The target is a DUF7352 domain-containing protein from an unclassified Paenibacillus.

Target sequence: MQHSVIHKYIVTPSPDVQELQVPVNSFIVSAVAYGGQIAMYVLKHNPDQPFVNTLQYLVIGTGWSLPNEGNAQFVSTVKTGQFVWHLFTVTDLPF

Starting nanobody, numbered sequentially along the chain: EVQLVESGGGVVQPGGSLRLSCVASRIISSLDFMAWYRQTPGNQRDWLATIFSETYKQYADSVKGRFTVSRDNAKNTVYLQMNSLRPEDTALYYCRDLKDGYWGQGTLVTVSS

All structures and binding outcomes here are computed predictions, not measurements.

## Mutant 1: F52W and S53Q

In the binder's CDR2, Phe52 packs against target Pro13, Phe83 and Trp85, while Ser53 grazes target Gln82 and Phe83. My read on the prediction is a probable loss in affinity. No reliable pose emerges. Both substitutions add bulk, which may crowd this patch, so the starting nanobody remains the working design.

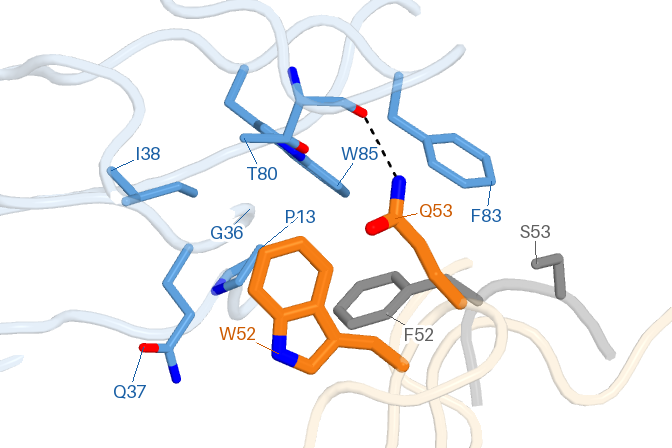
F52W and S53Q near target Pro13, Phe83 and Trp85, with old side chains gray, new ones orange and target residues blue. Dashes in these pictures mark polar contacts in a single prediction; the description keeps to bonds found in a majority of the models.

## Mutant 2: Y56L and R96N

Binder Tyr56 (CDR2) hydrogen-bonds to target Thr80 and the Gly36 backbone, and rests on Phe83. Binder Arg96 (CDR3) touches target Pro15 and forms a salt bridge with Asp16. This mutant is predicted to be a much weaker binder than the working design. Its placement is uncertain, but leucine lacks the hydroxyl and asparagine the charge that those polar contacts presumably need.

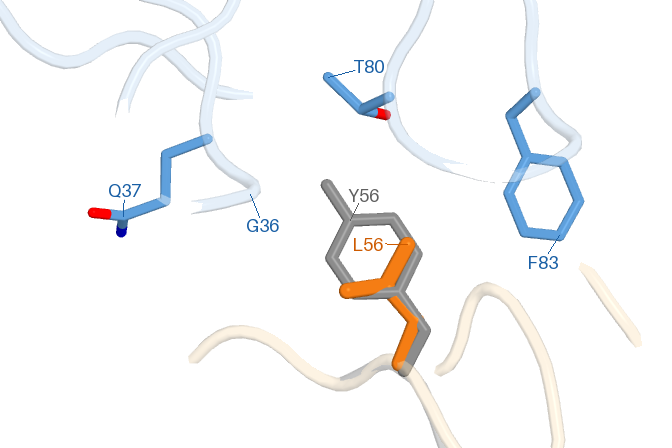
Y56L overlaid on the earlier pose, near target Gly36, Thr80 and Phe83.

## Mutant 3: S53D and Q58T

Binder Ser53 only brushes the target, and Gln58, also in CDR2, hydrogen-bonds to target Thr12. The model suggests that the pair leaves affinity far higher, and this becomes the working design.

Asp53 packs against target Phe83, while Thr58 keeps the hydrogen bond and also packs against Thr12. Binder Tyr37 gains a hydrogen bond to target Asp16. Binder Tyr56 trades its Gly36 bond and Phe83 contact for packing on Gln37 and Trp85, and Arg96 leaves Pro15. The shorter threonine may let the binder seat more snugly, though either substitution could contribute.

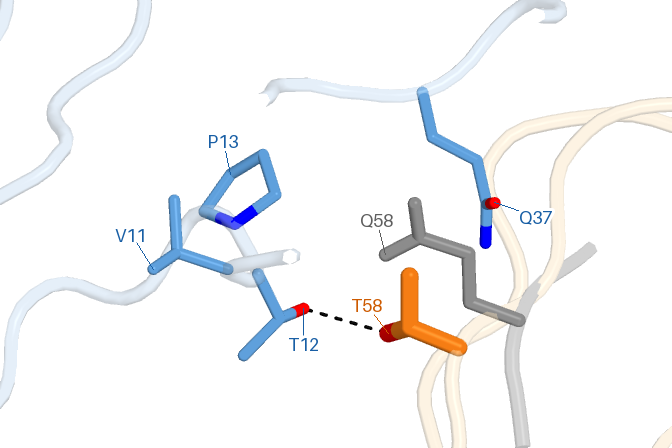
Q58T beside target Val11, Thr12 and Pro13.

## Mutant 4: F52V and K99F

Binder Phe52 sits against target Pro13, Phe83 and Trp85, and Lys99 in CDR3 lies on target Trp64. The predicted binding verdict is strongly unfavorable. The complex cannot be placed with confidence. Valine is probably too short to span the three rings, and phenylalanine may fit Trp64 less well than a flexible lysine.

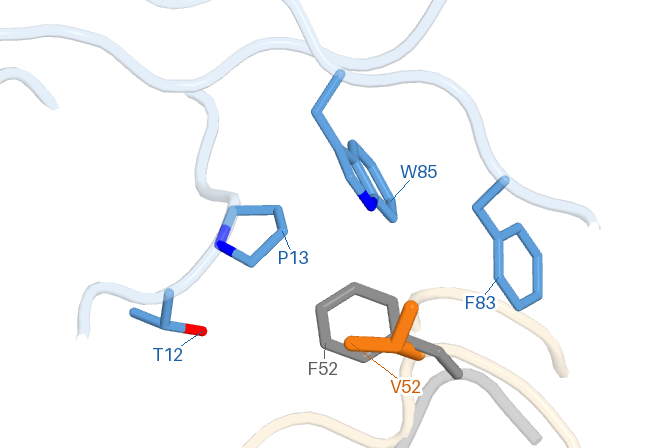
F52V overlaid on the earlier pose, near target Pro13, Phe83 and Trp85.

## Mutant 5: F52T and T58Y

These substitutions replace the binder's Phe52 ring and Thr58, the partner of target Thr12. Binding is expected to decrease sharply relative to the working design. Thr52 retains only a glancing contact with target Phe83, and Tyr58 packs on Thr12 without a hydrogen bond. Binder Tyr56 moves from Gln37 and Trp85 to Gly36. Losing both aromatic packing and a polar anchor likely explains the drop.

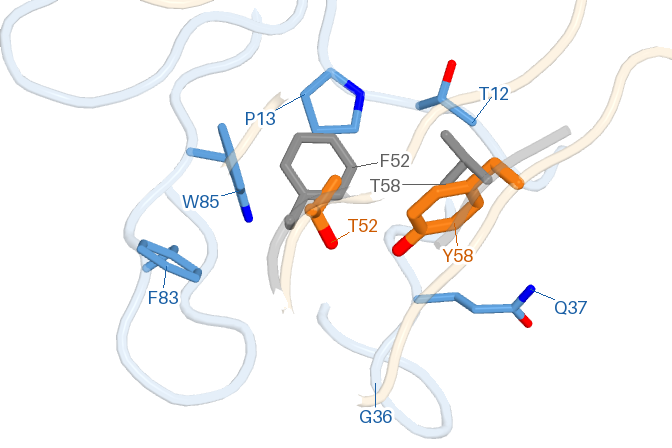
F52T and T58Y near target Thr12, Pro13, Phe83 and Trp85.

## Mutant 6: Y56E and R96Y

Binder Tyr56 lies against target Gln37 and Trp85, and Arg96 pairs with target Asp16. The prediction points to a large loss in affinity. There is no dependable pose to inspect, but glutamate puts a charge where a ring packed, and tyrosine cannot form the salt bridge.

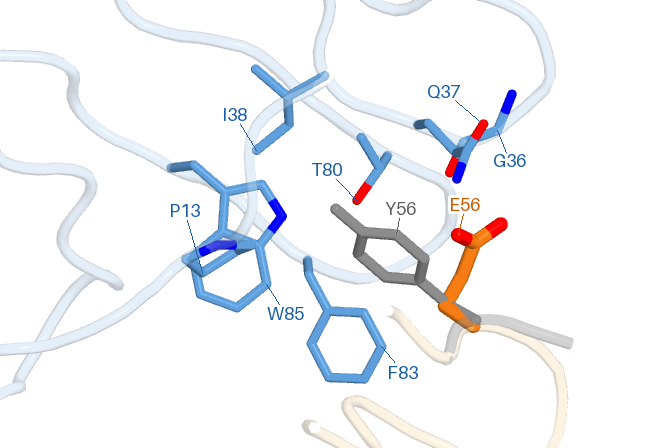
Y56E overlaid on the earlier pose, near target Gln37 and Trp85.

## Mutant 7: F52H and Y56S

Binder Phe52 and Tyr56 both touch target Trp85, with Phe52 also covering Pro13 and Phe83, and Tyr56 reaching Gln37. The mutant is modelled as a far weaker binder. Its pose is unresolved. A more polar ring and a small serine probably offer this patch too little hydrophobic surface.

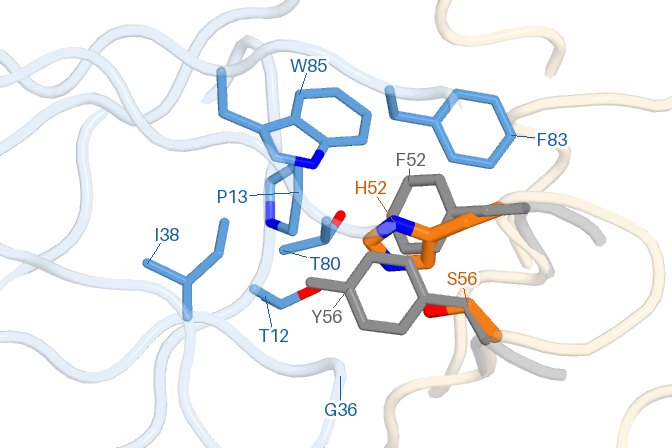
F52H and Y56S overlaid on the earlier pose, near target Pro13, Phe83 and Trp85.

## Mutant 8: D32N and D53S

Binder Asp32 in CDR1 just reaches target Phe83, and Asp53 packs against the same ring. The model puts affinity higher than before, making this the new working design. Asn32 and the restored Ser53 both pack on Phe83. Neutral side chains may be easier to bury against an aromatic ring than two carboxylates, although their separate contributions are unknown. The return to serine also hints that Thr58 mattered more in mutant 3.

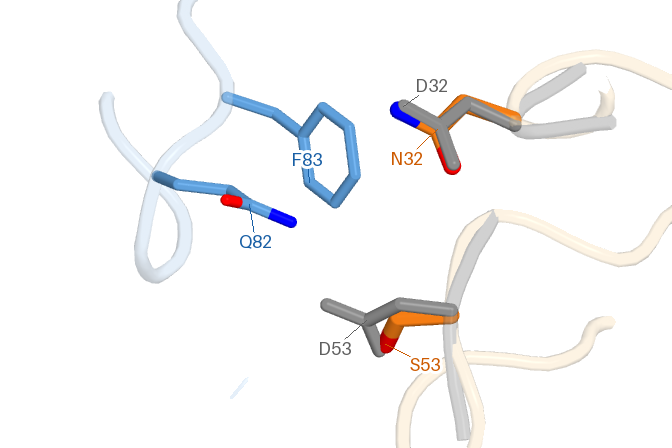
D32N and D53S beside target Gln82 and Phe83.

## Mutant 9: F52Q and K99M

Binder Phe52 contacts target Pro13, Phe83 and Trp85, while Lys99 contacts Trp64. The computed verdict on binding is strongly unfavorable. No trustworthy pose results. Methionine keeps much of lysine's shape, so the polar glutamine is the likelier culprit, though the lost charge may also matter.

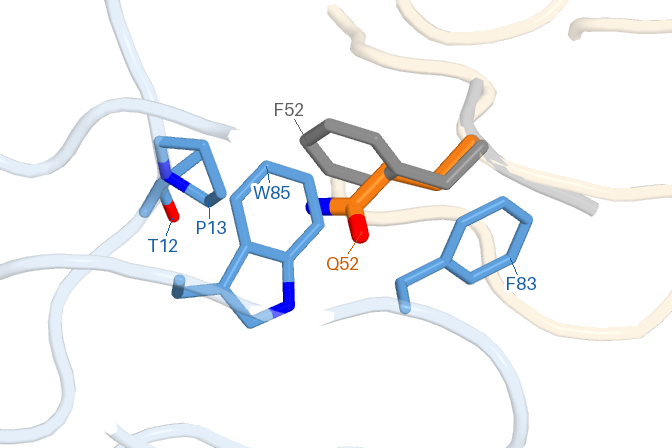
F52Q near target Pro13, Phe83 and Trp85.

## Mutant 10: N32D and T58L

Binder Asn32 rests on target Phe83, and Thr58 both packs on and hydrogen-bonds to target Thr12. Binding is expected to fall far below the working design's.

Asp32 makes no lasting contact, and Leu58 keeps the packing but has no group to hydrogen-bond with. Binder Tyr37 loses Asp16, Ser53 loses Phe83 and Tyr56 loses Gln37, while Tyr56 regains Phe83 and Arg96 regains Pro15. This partial return to the starting contacts suggests that Thr58 helps set how the binder sits.

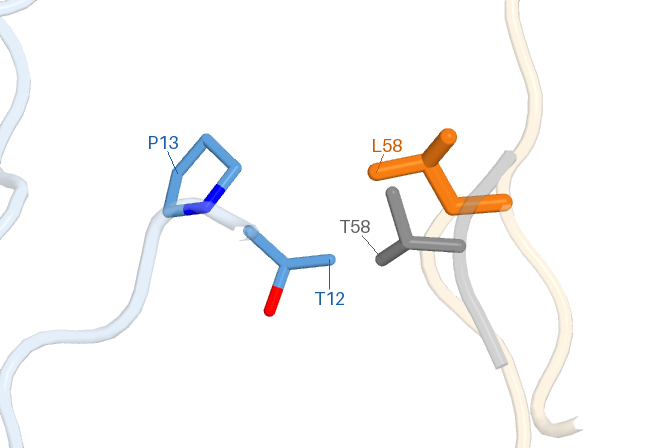
T58L beside target Thr12 and Pro13.

## Mutant 11: Y56F and K99F

Binder Tyr56 packs against target Gln37 and Trp85, and Lys99 against Trp64. My read on the model is a probable large loss in affinity. Without a reliable pose, the missing hydroxyl at 56 cannot be separated from the rigid, uncharged ring at 99.

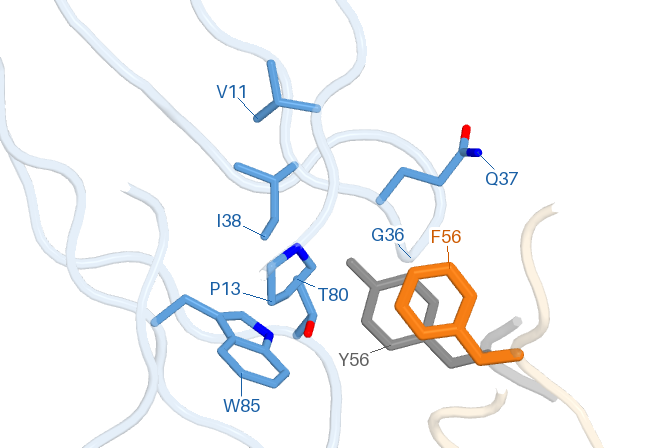
Y56F near target Gly36, Gln37, Thr80 and Trp85.

## Mutant 12: N32D and K57I

Binder Asn32 touches target Phe83, whereas Lys57 in CDR2 has no consistent target contact. This mutant is predicted to bind far more weakly, and its placement is uncertain. Asp32 was tolerated in earlier designs, so the contacts alone do not explain a drop this large. Ile57 might disturb the shape of CDR2.

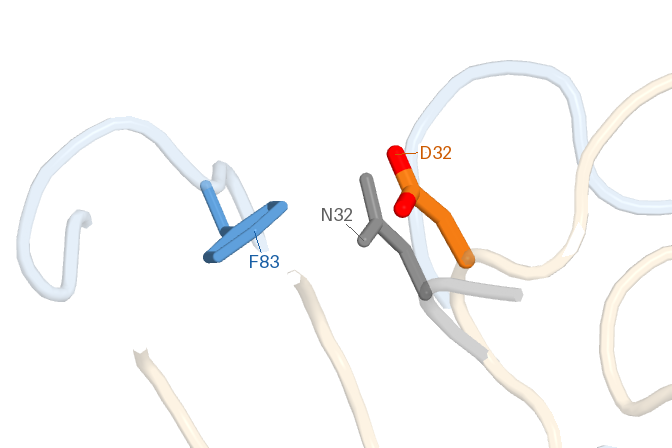
N32D beside target Phe83.

## Mutant 13: F33N and L98D

Binder Phe33 (CDR1) packs against target Trp64, Phe83 and Trp85, and Leu98 (CDR3) against Pro15 and Trp64. The model leaves affinity much lower than before and finds no convincing pose. Both substitutions put small polar groups against nonpolar rings, probably removing much of the hydrophobic contact.

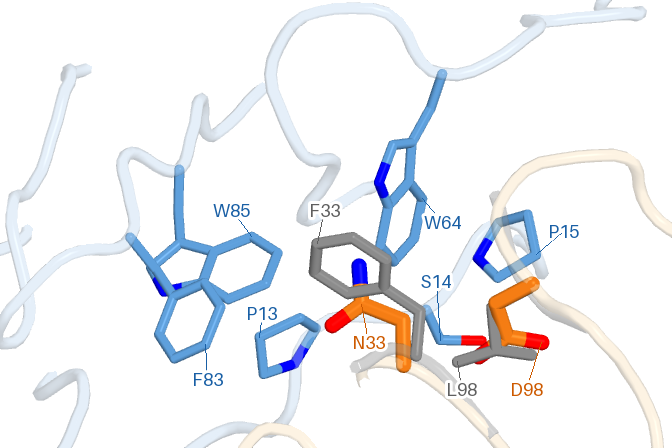
F33N and L98D overlaid on the earlier pose, near target Pro15, Trp64, Phe83 and Trp85.

## Mutant 14: F33Y and K99R

Binder Phe33 and Lys99 share target Trp64, and Phe33 also meets Phe83 and Trp85. For this chemically conservative pair, the predicted verdict is strongly unfavorable. The pose is unreliable. There may be little room for an added hydroxyl among the rings, or for arginine's broader tip.

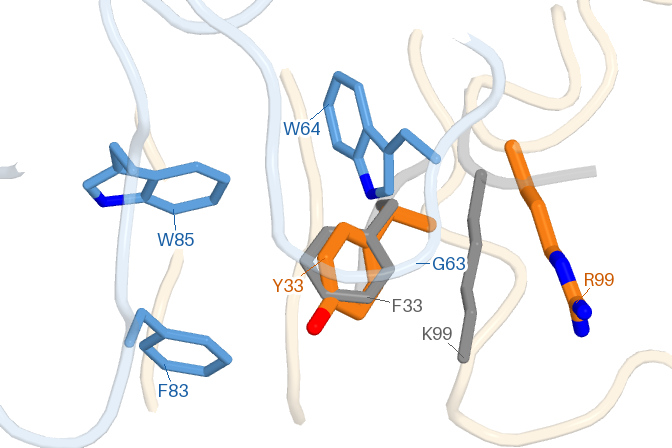
F33Y and K99R near target Trp64, Phe83 and Trp85.

## Mutant 15: F33M and F52Y

Binder Phe33 and Phe52 jointly cover target Phe83 and Trp85, extending to Trp64 and Pro13 respectively. Binding is expected to decrease greatly, and no clear pose emerges. Methionine lacks a flat face and tyrosine adds a polar tip, so the patch may need phenylalanine's particular shape as well as its hydrophobicity.

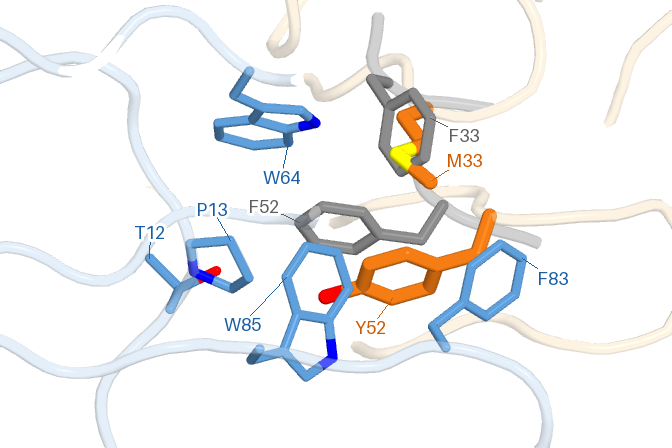
F33M and F52Y near target Pro13, Trp64, Phe83 and Trp85.

## Mutant 16: N32R and Y56S

Binder Asn32 lies on target Phe83, and Tyr56 on Gln37 and Trp85. The prediction indicates a large loss in affinity. The binder shifts, with Arg32 still on Phe83 but Ser56 only skimming Gly36. Binder Tyr37 and Thr58 lose their hydrogen bonds and Ser53 leaves Phe83, while Arg96 picks up Pro15. The Tyr56 ring may have braced the pose, though the long arginine could also displace it.

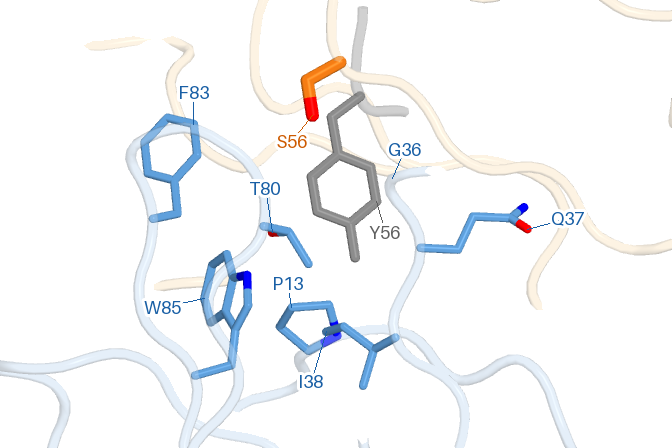
Y56S near target Gly36, Gln37 and Trp85.

## Mutant 17: F52T and Y56S

Together, binder Phe52 and Tyr56 cover target Pro13, Gln37, Phe83 and Trp85. The mutant is computed to be a much weaker binder, with no well-defined pose. Two small hydroxyl side chains probably cannot fill the space left by two rings.

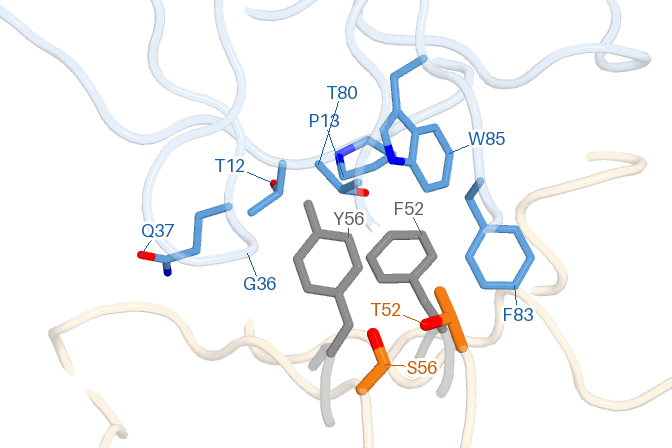
F52T and Y56S near target Pro13, Gln37, Phe83 and Trp85.

## Mutant 18: R96N and K99I

In the binder's CDR3, Arg96 forms the salt bridge to target Asp16 and Lys99 packs on Trp64. The model suggests far lower affinity and gives no reliable placement. Asparagine cannot replace the ion pair, and branched isoleucine may lie poorly against the tryptophan.

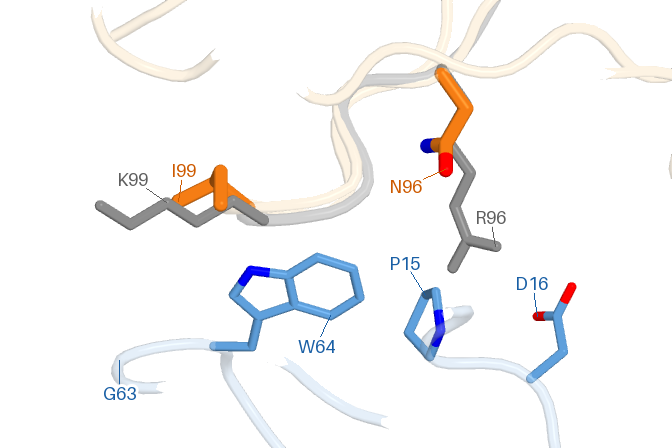
R96N and K99I overlaid on the earlier pose, near target Asp16 and Trp64.

## Overall design and target preferences

The best design is mutant 8, which differs from the start by D32N and Q58T. It has a confidently modelled interface and is predicted to bind far better than the starting nanobody.

Final sequence: EVQLVESGGGVVQPGGSLRLSCVASRIISSLNFMAWYRQTPGNQRDWLATIFSETYKTYADSVKGRFTVSRDNAKNTVYLQMNSLRPEDTALYYCRDLKDGYWGQGTLVTVSS

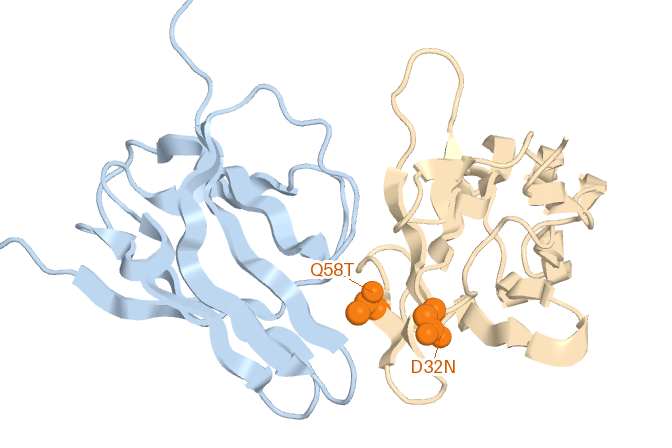
The final complex, with the target pale blue, the binder pale orange and side chains that differ from the start as orange spheres.

The predictions favor covering the target's Trp64, Phe83 and Trp85 with binder Phe33 and Phe52, flanked by Tyr56 on Gln37 and Trp85. Binder Leu98 and Lys99 complete the packing around Trp64, and small neutral residues, Asn32 and Ser53, suit the edge of Phe83.

Along the target loop from Thr12 to Asp16, they favor a short hydrogen-bonding side chain at binder position 58, beside framework Trp47 on Thr12. Target Asp16 takes a salt bridge from Arg96 and a hydrogen bond from Tyr37.

The predictions argue against shrinking, enlarging or adding polarity to the two phenylalanines, replacing Tyr56, Arg96, Leu98 or Lys99, or putting leucine or tyrosine at 58. Acids beside target Phe83 appear tolerated but less suitable. Because every mutant carries two substitutions, these preferences for single positions remain inferences.